Designing a minibinder against an HD domain protein

The starting design is a helical minibinder of 92 residues, modelled against an HD domain protein from Hoylesella buccalis, possibly a single domain of it.

Target sequence: MNNFDELRDKAMQIATEVHKTQVDKGGKPYIGHPLRVEKLCQDDDSKIVALLHDTIEDGDITAEYLLTQGFPTYIVDAVLSVSRNKGEDYFDFIQRSKANPIGRIG

Starting binder: SFNNYFNAFMIHMFREMDDDVLDEAEKLFKKYQSLPKSERKKVAKKILENEIKDPDVKIAFAFLIIQNIIASGEDDKEFIKWLIKLIKSLLN

Here is the predicted structure of the unmutated complex.
Amino acid sequence: MNNFDELRDKAMQIATEVHKTQVDKGGKPYIGHPLRVEKLCQDDDSKIVALLHDTIEDGDITAEYLLTQGFPTYIVDAVLSVSRNKGEDYFDFIQRSKANPIGRIG
Amino acid sequence: SFNNYFNAFMIHMFREMDDDVLDEAEKLFKKYQSLPKSERKKVAKKILENEIKDPDVKIAFAFLIIQNIIASGEDDKEFIKWLIKLIKSLLN
């Protein structure tokens, strides 16, 4: 049985390990950034994605590894989407939002 | 289910922002949430149009409002459309 507390603890363990040696602009542990993004998210799924959002790019982990840890496919797909869209694709993101699996924005 | 396109885009944008931008946007969002629902749209538009200098803070605050409207199940399509237009104008 997957629940938010179990998945969040696992996401936090992974993010902590991946970002263990990184610091932010102020010299503080980088993990503070995913924690801030998580705090701003208003649903459980987005909070998991926020904690994991840099782990594939900054770490040596894969989407397959995240699946083995029990994260649902739609969460892993969202983490991949966040990692891959480094600026050149977000106009496409906006257009997909209008065309609309979110369905009601614009 | 996860609204993966919007939320992924929001998280992508927040990934690129400094923590002080995110902290200021959170402060503004808490002010927004403290308002009666009937006043939120009017006050949010005033803040977004007149009171924020940093365009990244504007973008982050607008995303938080959209997320909140969607999460609450409210059907305010015109306000969401206005917010999306603002975000697009700031990304050009």

On the binder's first helix, I11 sits among target V37, C41, V49 and V82, while R15 reaches the acidic target residues D54 and E57. The second helix runs along target R36, K39 and L40, and the fourth meets the target loop at C41 and Q42.

Every structure and outcome here is predicted, and none is measured. Each variant makes its swaps in the incumbent, the best binder so far.

Variant 1. F14->V + N68->L changes a ring resting on target V37 and L40 and an amide hydrogen-bonded to target Q42. The pair is predicted to weaken binding greatly. The model cannot place this binder reliably, so lost packing and the lost amide are only candidate causes.

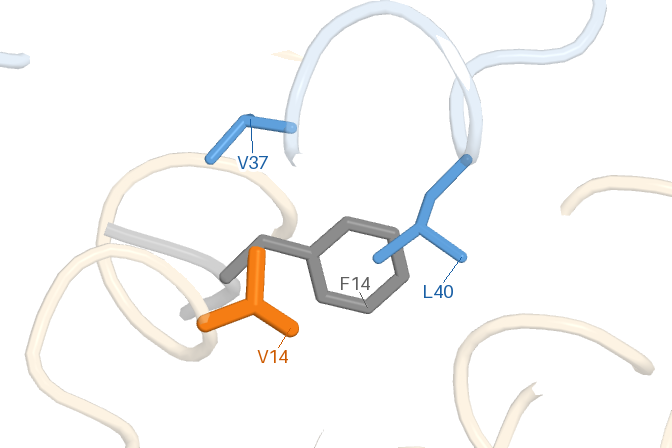
F14->V beside target V37 and L40, with the old side chain gray, the new one orange and target residues blue. In every panel, a dashed line is a polar contact in that particular model; some don't hold up in repeat predictions, and the text doesn't count them.

Variant 2. D19->N + L22->A alters an aspartate bonded to target H33 and R36 and a leucine lying against target R36 and L40. The variant is far less likely to bind, by the model, and has no dependable pose. Alanine may leave too much of that surface uncovered, though the lost charge could contribute.

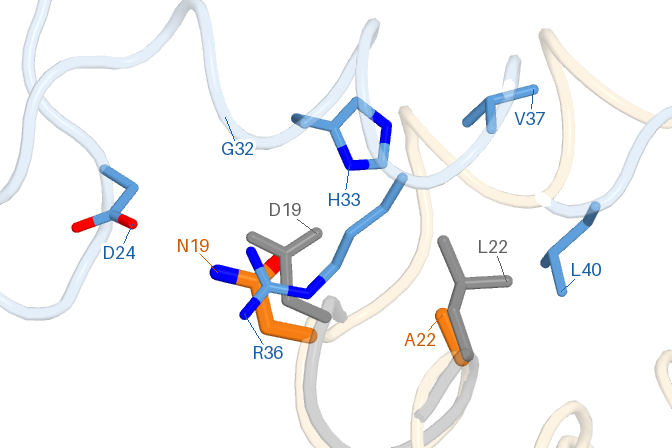
D19->N + L22->A laid onto the incumbent's pose, near target H33, R36 and L40.

Variant 3. R15->H + E26->I + K88->E replaces the partner of target D54 and E57, the partner of target K39, and a lysine touching target I94. The set is predicted to be very damaging. No clear pose emerges, plausibly because salt bridges are removed from two helices at once.

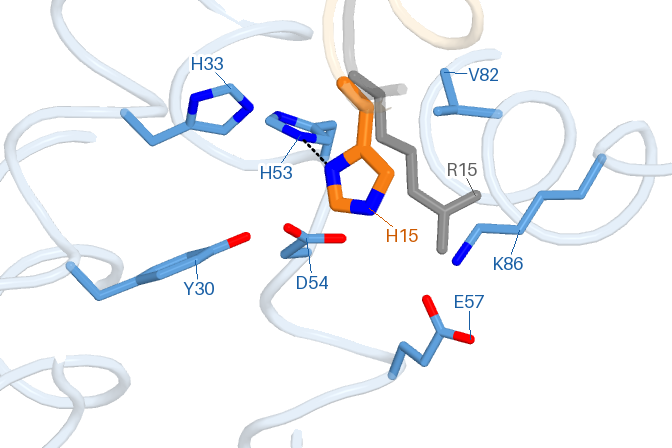
R15->H among target H33, H53, D54 and E57.

Variant 4. F14->L + N92->L changes the ring on target V37 and L40 and a terminal residue grazing target F91. This variant is predicted to bind worse. The binder shifts, L14 only brushes target H33 and L40, and binder Q67 loses its bond to the target L40 backbone. A looser fit may be responsible.

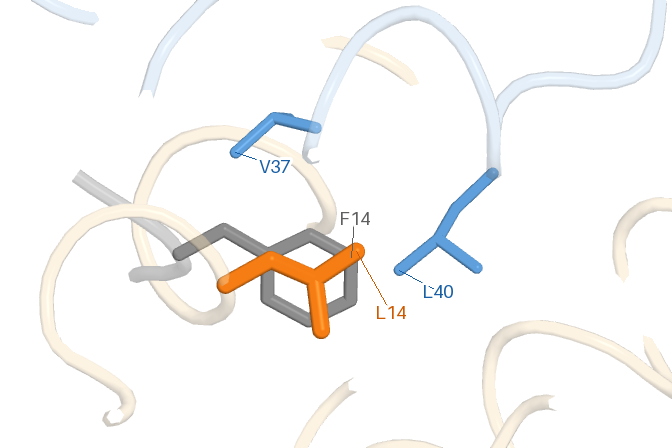
F14->L next to target V37 and L40.

Variant 5. D19->G + I84->V removes the side chain bonded to target H33 and R36 and shortens one touching target I105. The swaps are predicted to be tolerated, with no real change, and the incumbent stays. In a shifted pose, G19 hardly reaches target R36, while V84 meets target F91 and Q95. D19 therefore seems dispensable, at least in this pairing.

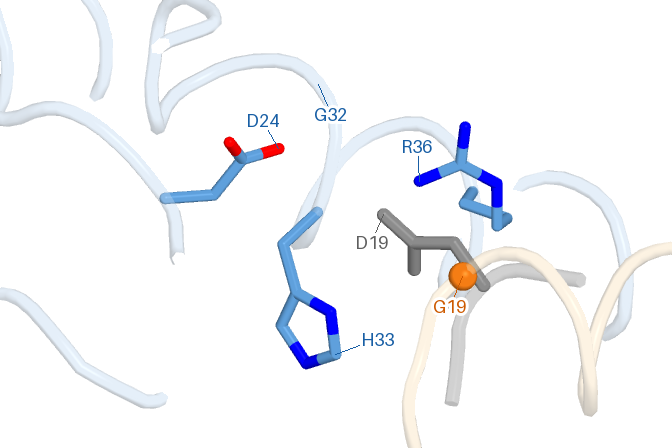
D19->G near target D24, H33 and R36.

Variant 6. L22->H + Q67->F + K77->I alters the leucine on target R36 and L40, a glutamine hydrogen-bonded to the backbone of target L40 and Q42, and a lysine with no lasting contact. Binding is predicted to weaken sharply, and the binder finds no reliable position. Phenylalanine cannot make glutamine's bonds, and histidine may suit the leucine's site poorly.

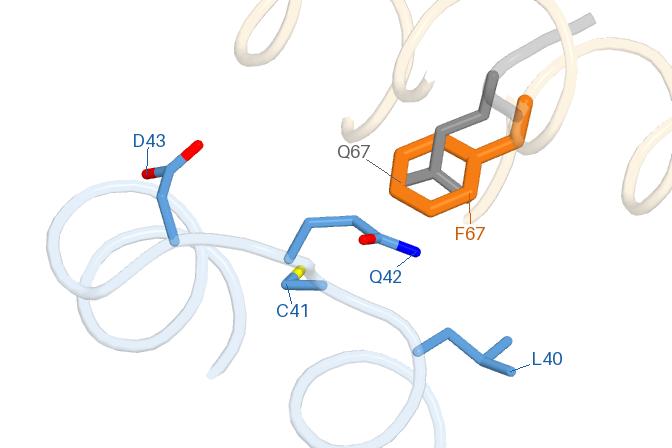
Q67->F beside target L40, C41 and Q42.

Variant 7. N3->A + F14->A + Q67->M changes an unengaged asparagine, the ring on target V37 and L40, and the glutamine holding the target backbone. By the model, binding is much less likely. There is no trustworthy pose to inspect, but losing both hydrophobic bulk and hydrogen bonds is a reasonable explanation.

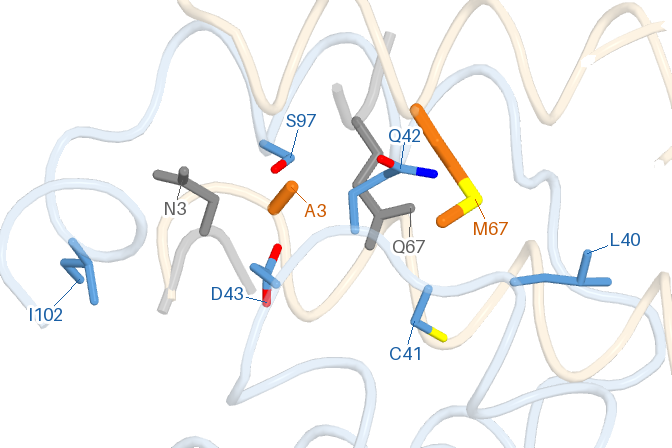
Q67->M + N3->A with target L40, Q42, S97 and I102.

Variant 8. L64->M + Q67->L + N68->L rewrites the fourth helix where it contacts target L40, C41 and Q42. The result is predicted to bind far worse, with its placement uncertain. Nonpolar side chains probably leave the polar groups of this target loop without partners.

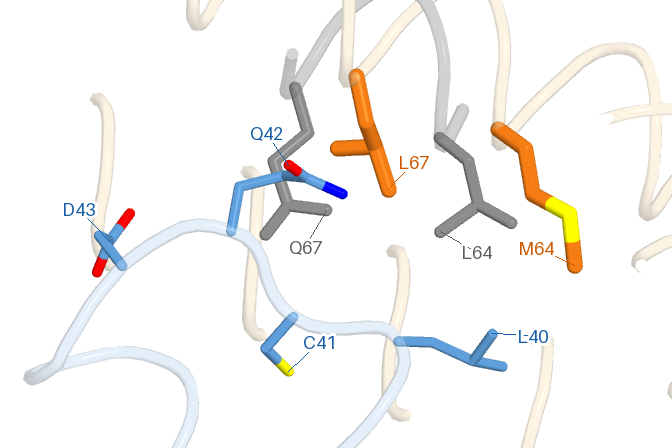
Q67->L + L64->M facing target L40 through D43.

Variant 9. Y5->A + E16->Q + I84->K changes a tyrosine on target F93, a glutamate with no regular partner and an isoleucine on target I105. The set is predicted to strengthen binding and becomes the incumbent. Q16 lies against target K86 and bonds to the target G87 backbone, while A5 and K84 make little contact. The new bond may help, but no swap is isolated.

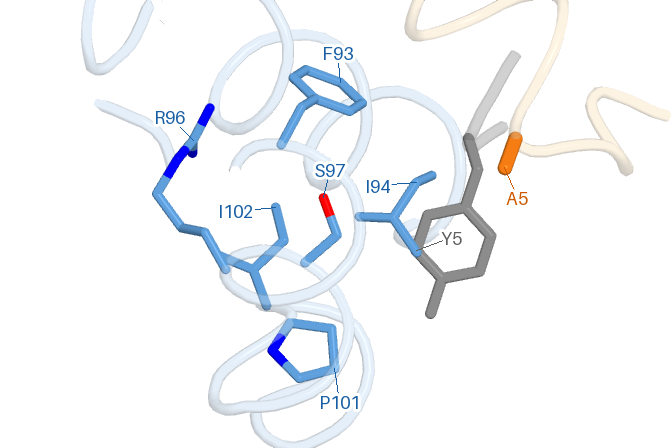
Y5->A near target F93, I94 and R96.

Variant 10. A5->E + A8->L + H12->R replaces alanines at target I94 and F93, respectively, and a histidine now contacting target V82 and F93. This variant is predicted to bind better, and all three swaps carry forward. E5 forms a salt bridge with target R96, L8 nestles against target A78 and V82, and R12 touches target N85. Added packing and charge pairing likely outweigh the loss of binder Q16's contacts.

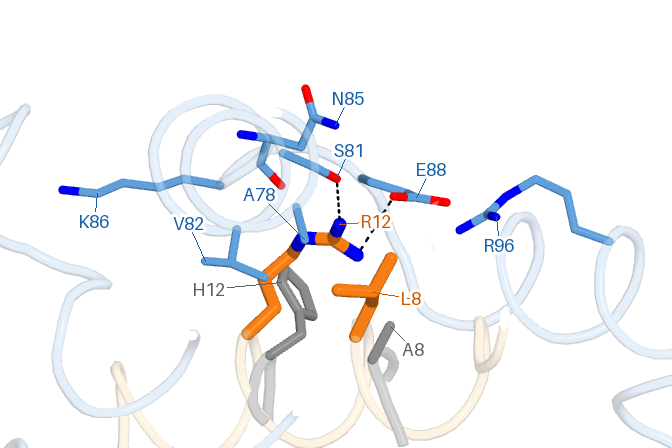
H12->R + A8->L beside target A78, V82 and N85.

Variant 11. E5->Y + R12->L + K84->I changes the partner of target R96, the arginine on target N85 and a lysine whose backbone bonds to target Y90. Together they are predicted to weaken binding. The new residues touch target A99, N85 and I102, respectively, but the salt bridge disappears and binder L8 leaves target V82. The extra hydrophobic surface apparently does not compensate.

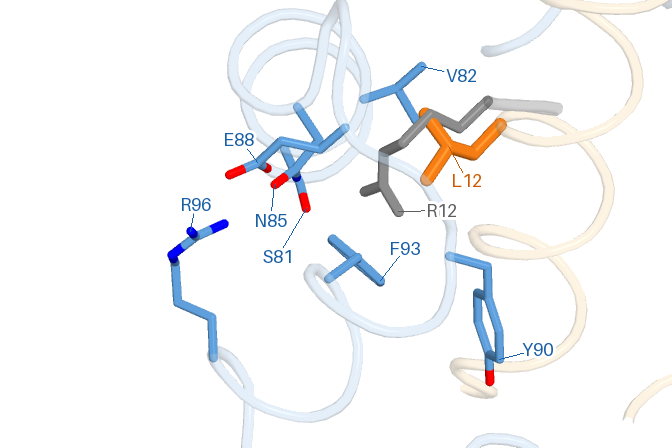
R12->L near target S81, V82 and N85.

Variant 12. F14->L + F29->R replaces the ring on target V37 and L40 and another that skims target Q42. The pair is predicted to be advantageous and gives the new incumbent. L14 keeps contact with target L40, and R29 hydrogen-bonds to the target K39 backbone. Since F14->L also appears in the unfavorable variant 4, R29 is a tempting explanation, but the surrounding sequence differs too.

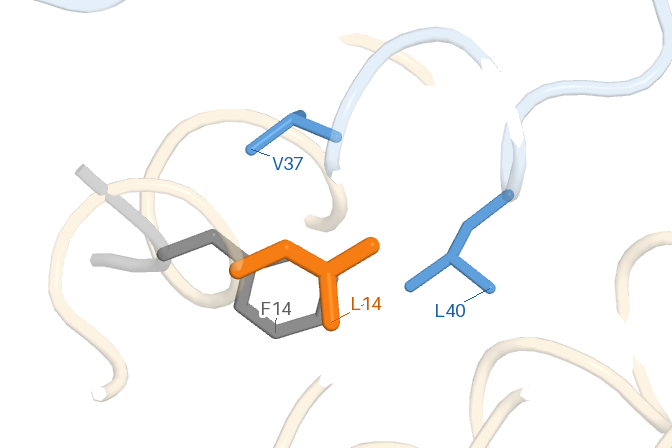
F14->L against target V37 and L40.

Variant 13. E5->D + L14->M + R29->K makes conservative swaps at a glutamate now paired with target R104, the leucine on target L40 and the arginine bonded to target K39. The variant is predicted to bind worse. M14 contacts target V37 and L40, but D5 and K29 make only glancing contact. These shorter side chains may fail to reach their partners despite keeping the charge.

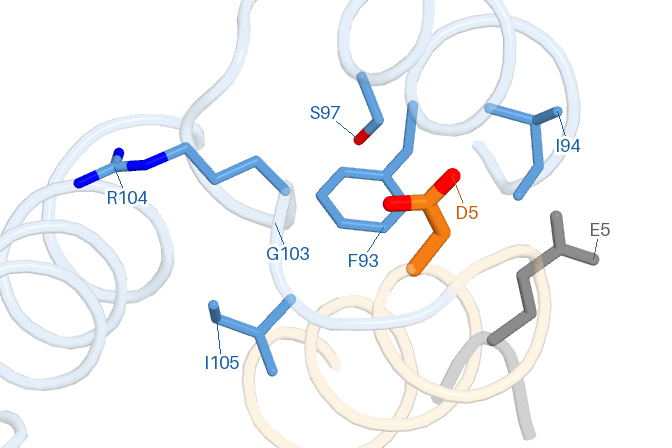
E5->D near target G103, R104 and I105.

Variant 14. N7->H + D19->Q + Q67->S alters residues bonded, in turn, to target D43, to target H33 and R36, and to the backbone of target L40 and Q42. Binding is less likely, by the model. H7 keeps its bond, whereas Q19 and S67 merely rest against target R36 and Q42. Those lost polar bonds, along with that of binder R29, probably account for the decline.

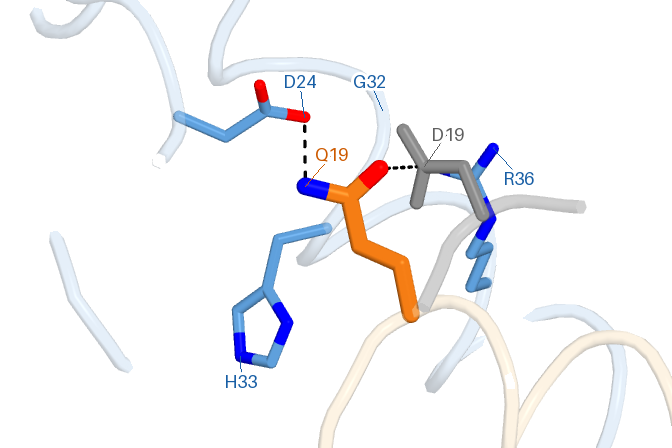
D19->Q beside target D24, H33 and R36.

Variant 15. E5->W + L22->Y + R29->Q changes the partner of target R104, the leucine on target R36 and L40, and the arginine at target K39. The combination is predicted to be severely damaging and yields no convincing pose. The large rings may crowd the interface, and both polar links are at risk.

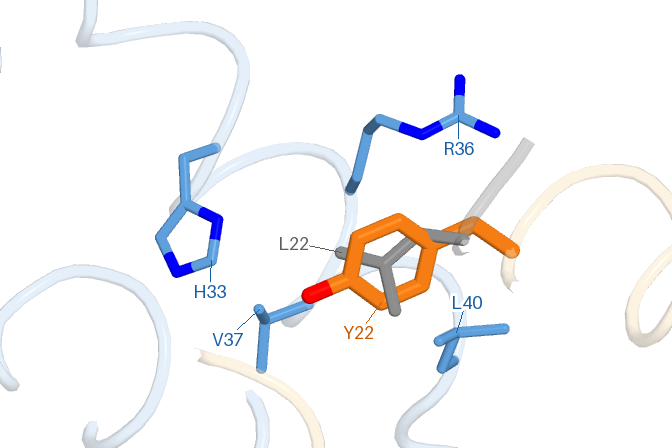
L22->Y among target H33, R36, V37 and L40.

Variant 16. F9->Y + R15->L + R29->L changes a ring now without a stable contact, the arginine paired with target D54 and E57, and the arginine at target K39. It is predicted to bind much worse. Y9 bonds to the target Y90 backbone and L15 touches target V37 and H53, while L29 grazes target Q42. These contacts seem a poor exchange for the arginines' salt bridges and hydrogen bond.

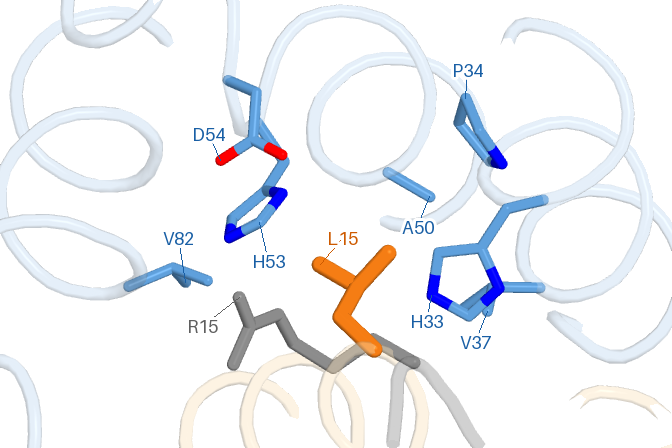
R15->L among target V37, H53 and D54.

Variant 17. L22->V + L64->Y + Q67->N alters three residues that all contact target L40. The swaps are predicted to weaken binding greatly, leaving the pose unresolved. Shortening two side chains while enlarging another may spoil the fit around that target leucine.

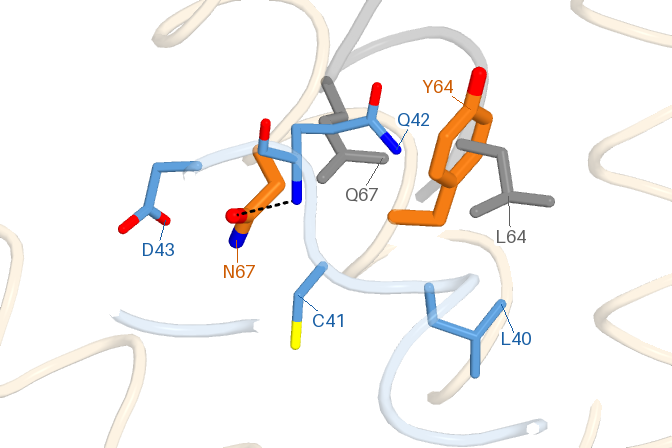
Q67->N + L64->Y facing target L40, C41 and Q42.

Variant 18. E5->K + R15->L reverses the charge facing target R104 and removes the one facing target D54 and E57. The model makes this variant far less likely to bind. The binder shifts, K5 finds no partner, and although L15 touches target V37, H53 and V82, binder I11 loses target C41, V49 and V82. The salt bridges may help keep the first helix seated.

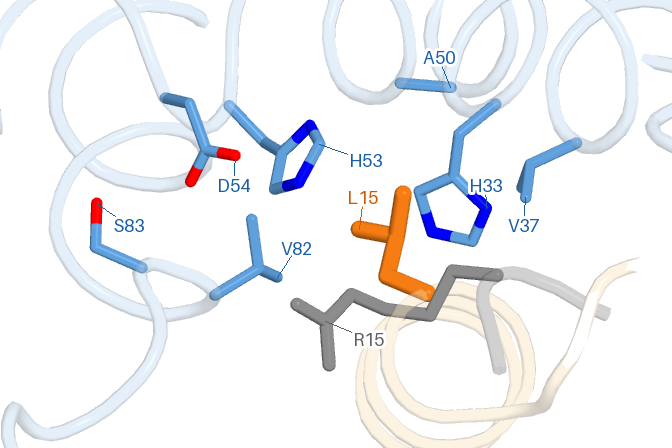
R15->L with target H53, D54 and V82.

Variant 19. R12->Q + D23->Y + Q67->N changes an arginine now bonded to target S81, an aspartate paired with target R36 and the glutamine holding target L40 and Q42. The set is predicted to be very damaging. Q12 touches target V82, Y23 has no consistent contact, and N67 bonds to the backbone of target Q42 but not L40. Losing polar bonds on three helices is the likely cost.

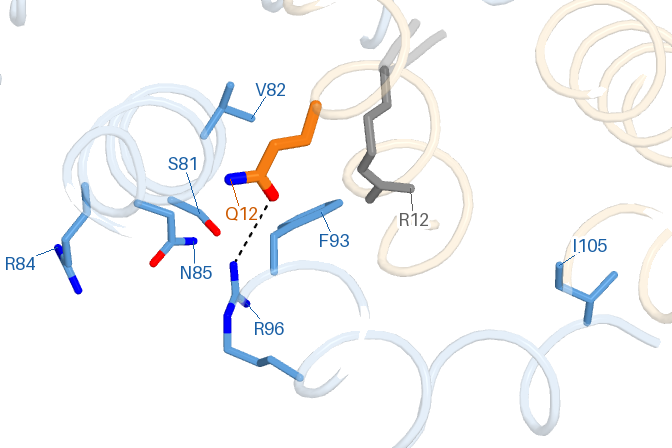
R12->Q near target S81, V82 and N85.

The best design overall is variant 12, which is predicted to bind far better than the start. It carries Y5->E + A8->L + H12->R + F14->L + E16->Q + F29->R + I84->K.

Final binder: SFNNEFNLFMIRMLRQMDDDVLDEAEKLRKKYQSLPKSERKKVAKKILENEIKDPDVKIAFAFLIIQNIIASGEDDKEFIKWLKKLIKSLLN

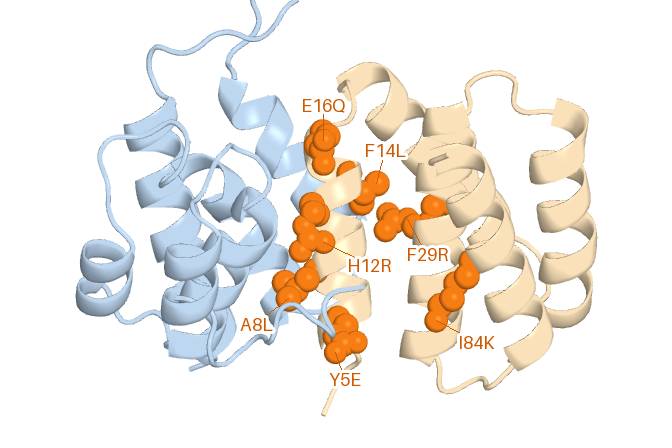
The whole final complex, with the target pale blue, the binder pale orange and side chains that differ from the start as orange spheres.

The predictions favor a binder with a hydrophobic center and well-placed polar partners around it, although swaps always come in groups, so each position's role is inferred. The center uses L8 against target A78 and V82, the never-varied I11 against target C41, V49 and V82, and leucines at 14, 22 and 64 around target L40. Around it, the model favors R15 for target D54 and E57, D23 for target R36, and glutamate at 5 for a nearby target arginine. Hydrogen bonds come from R12 to target S81, and from R29 and Q67 to the target backbone between K39 and Q42.

The predictions argue against replacing binder R15, L22 or Q67, since every variant that does so fares worse, while positions 19 and 84 show some latitude. They also disfavor shortening the long polar side chains at 5, 29 and 67, or trading them for hydrophobic ones. Against this target, reach and hydrogen bonding appear to matter alongside charge.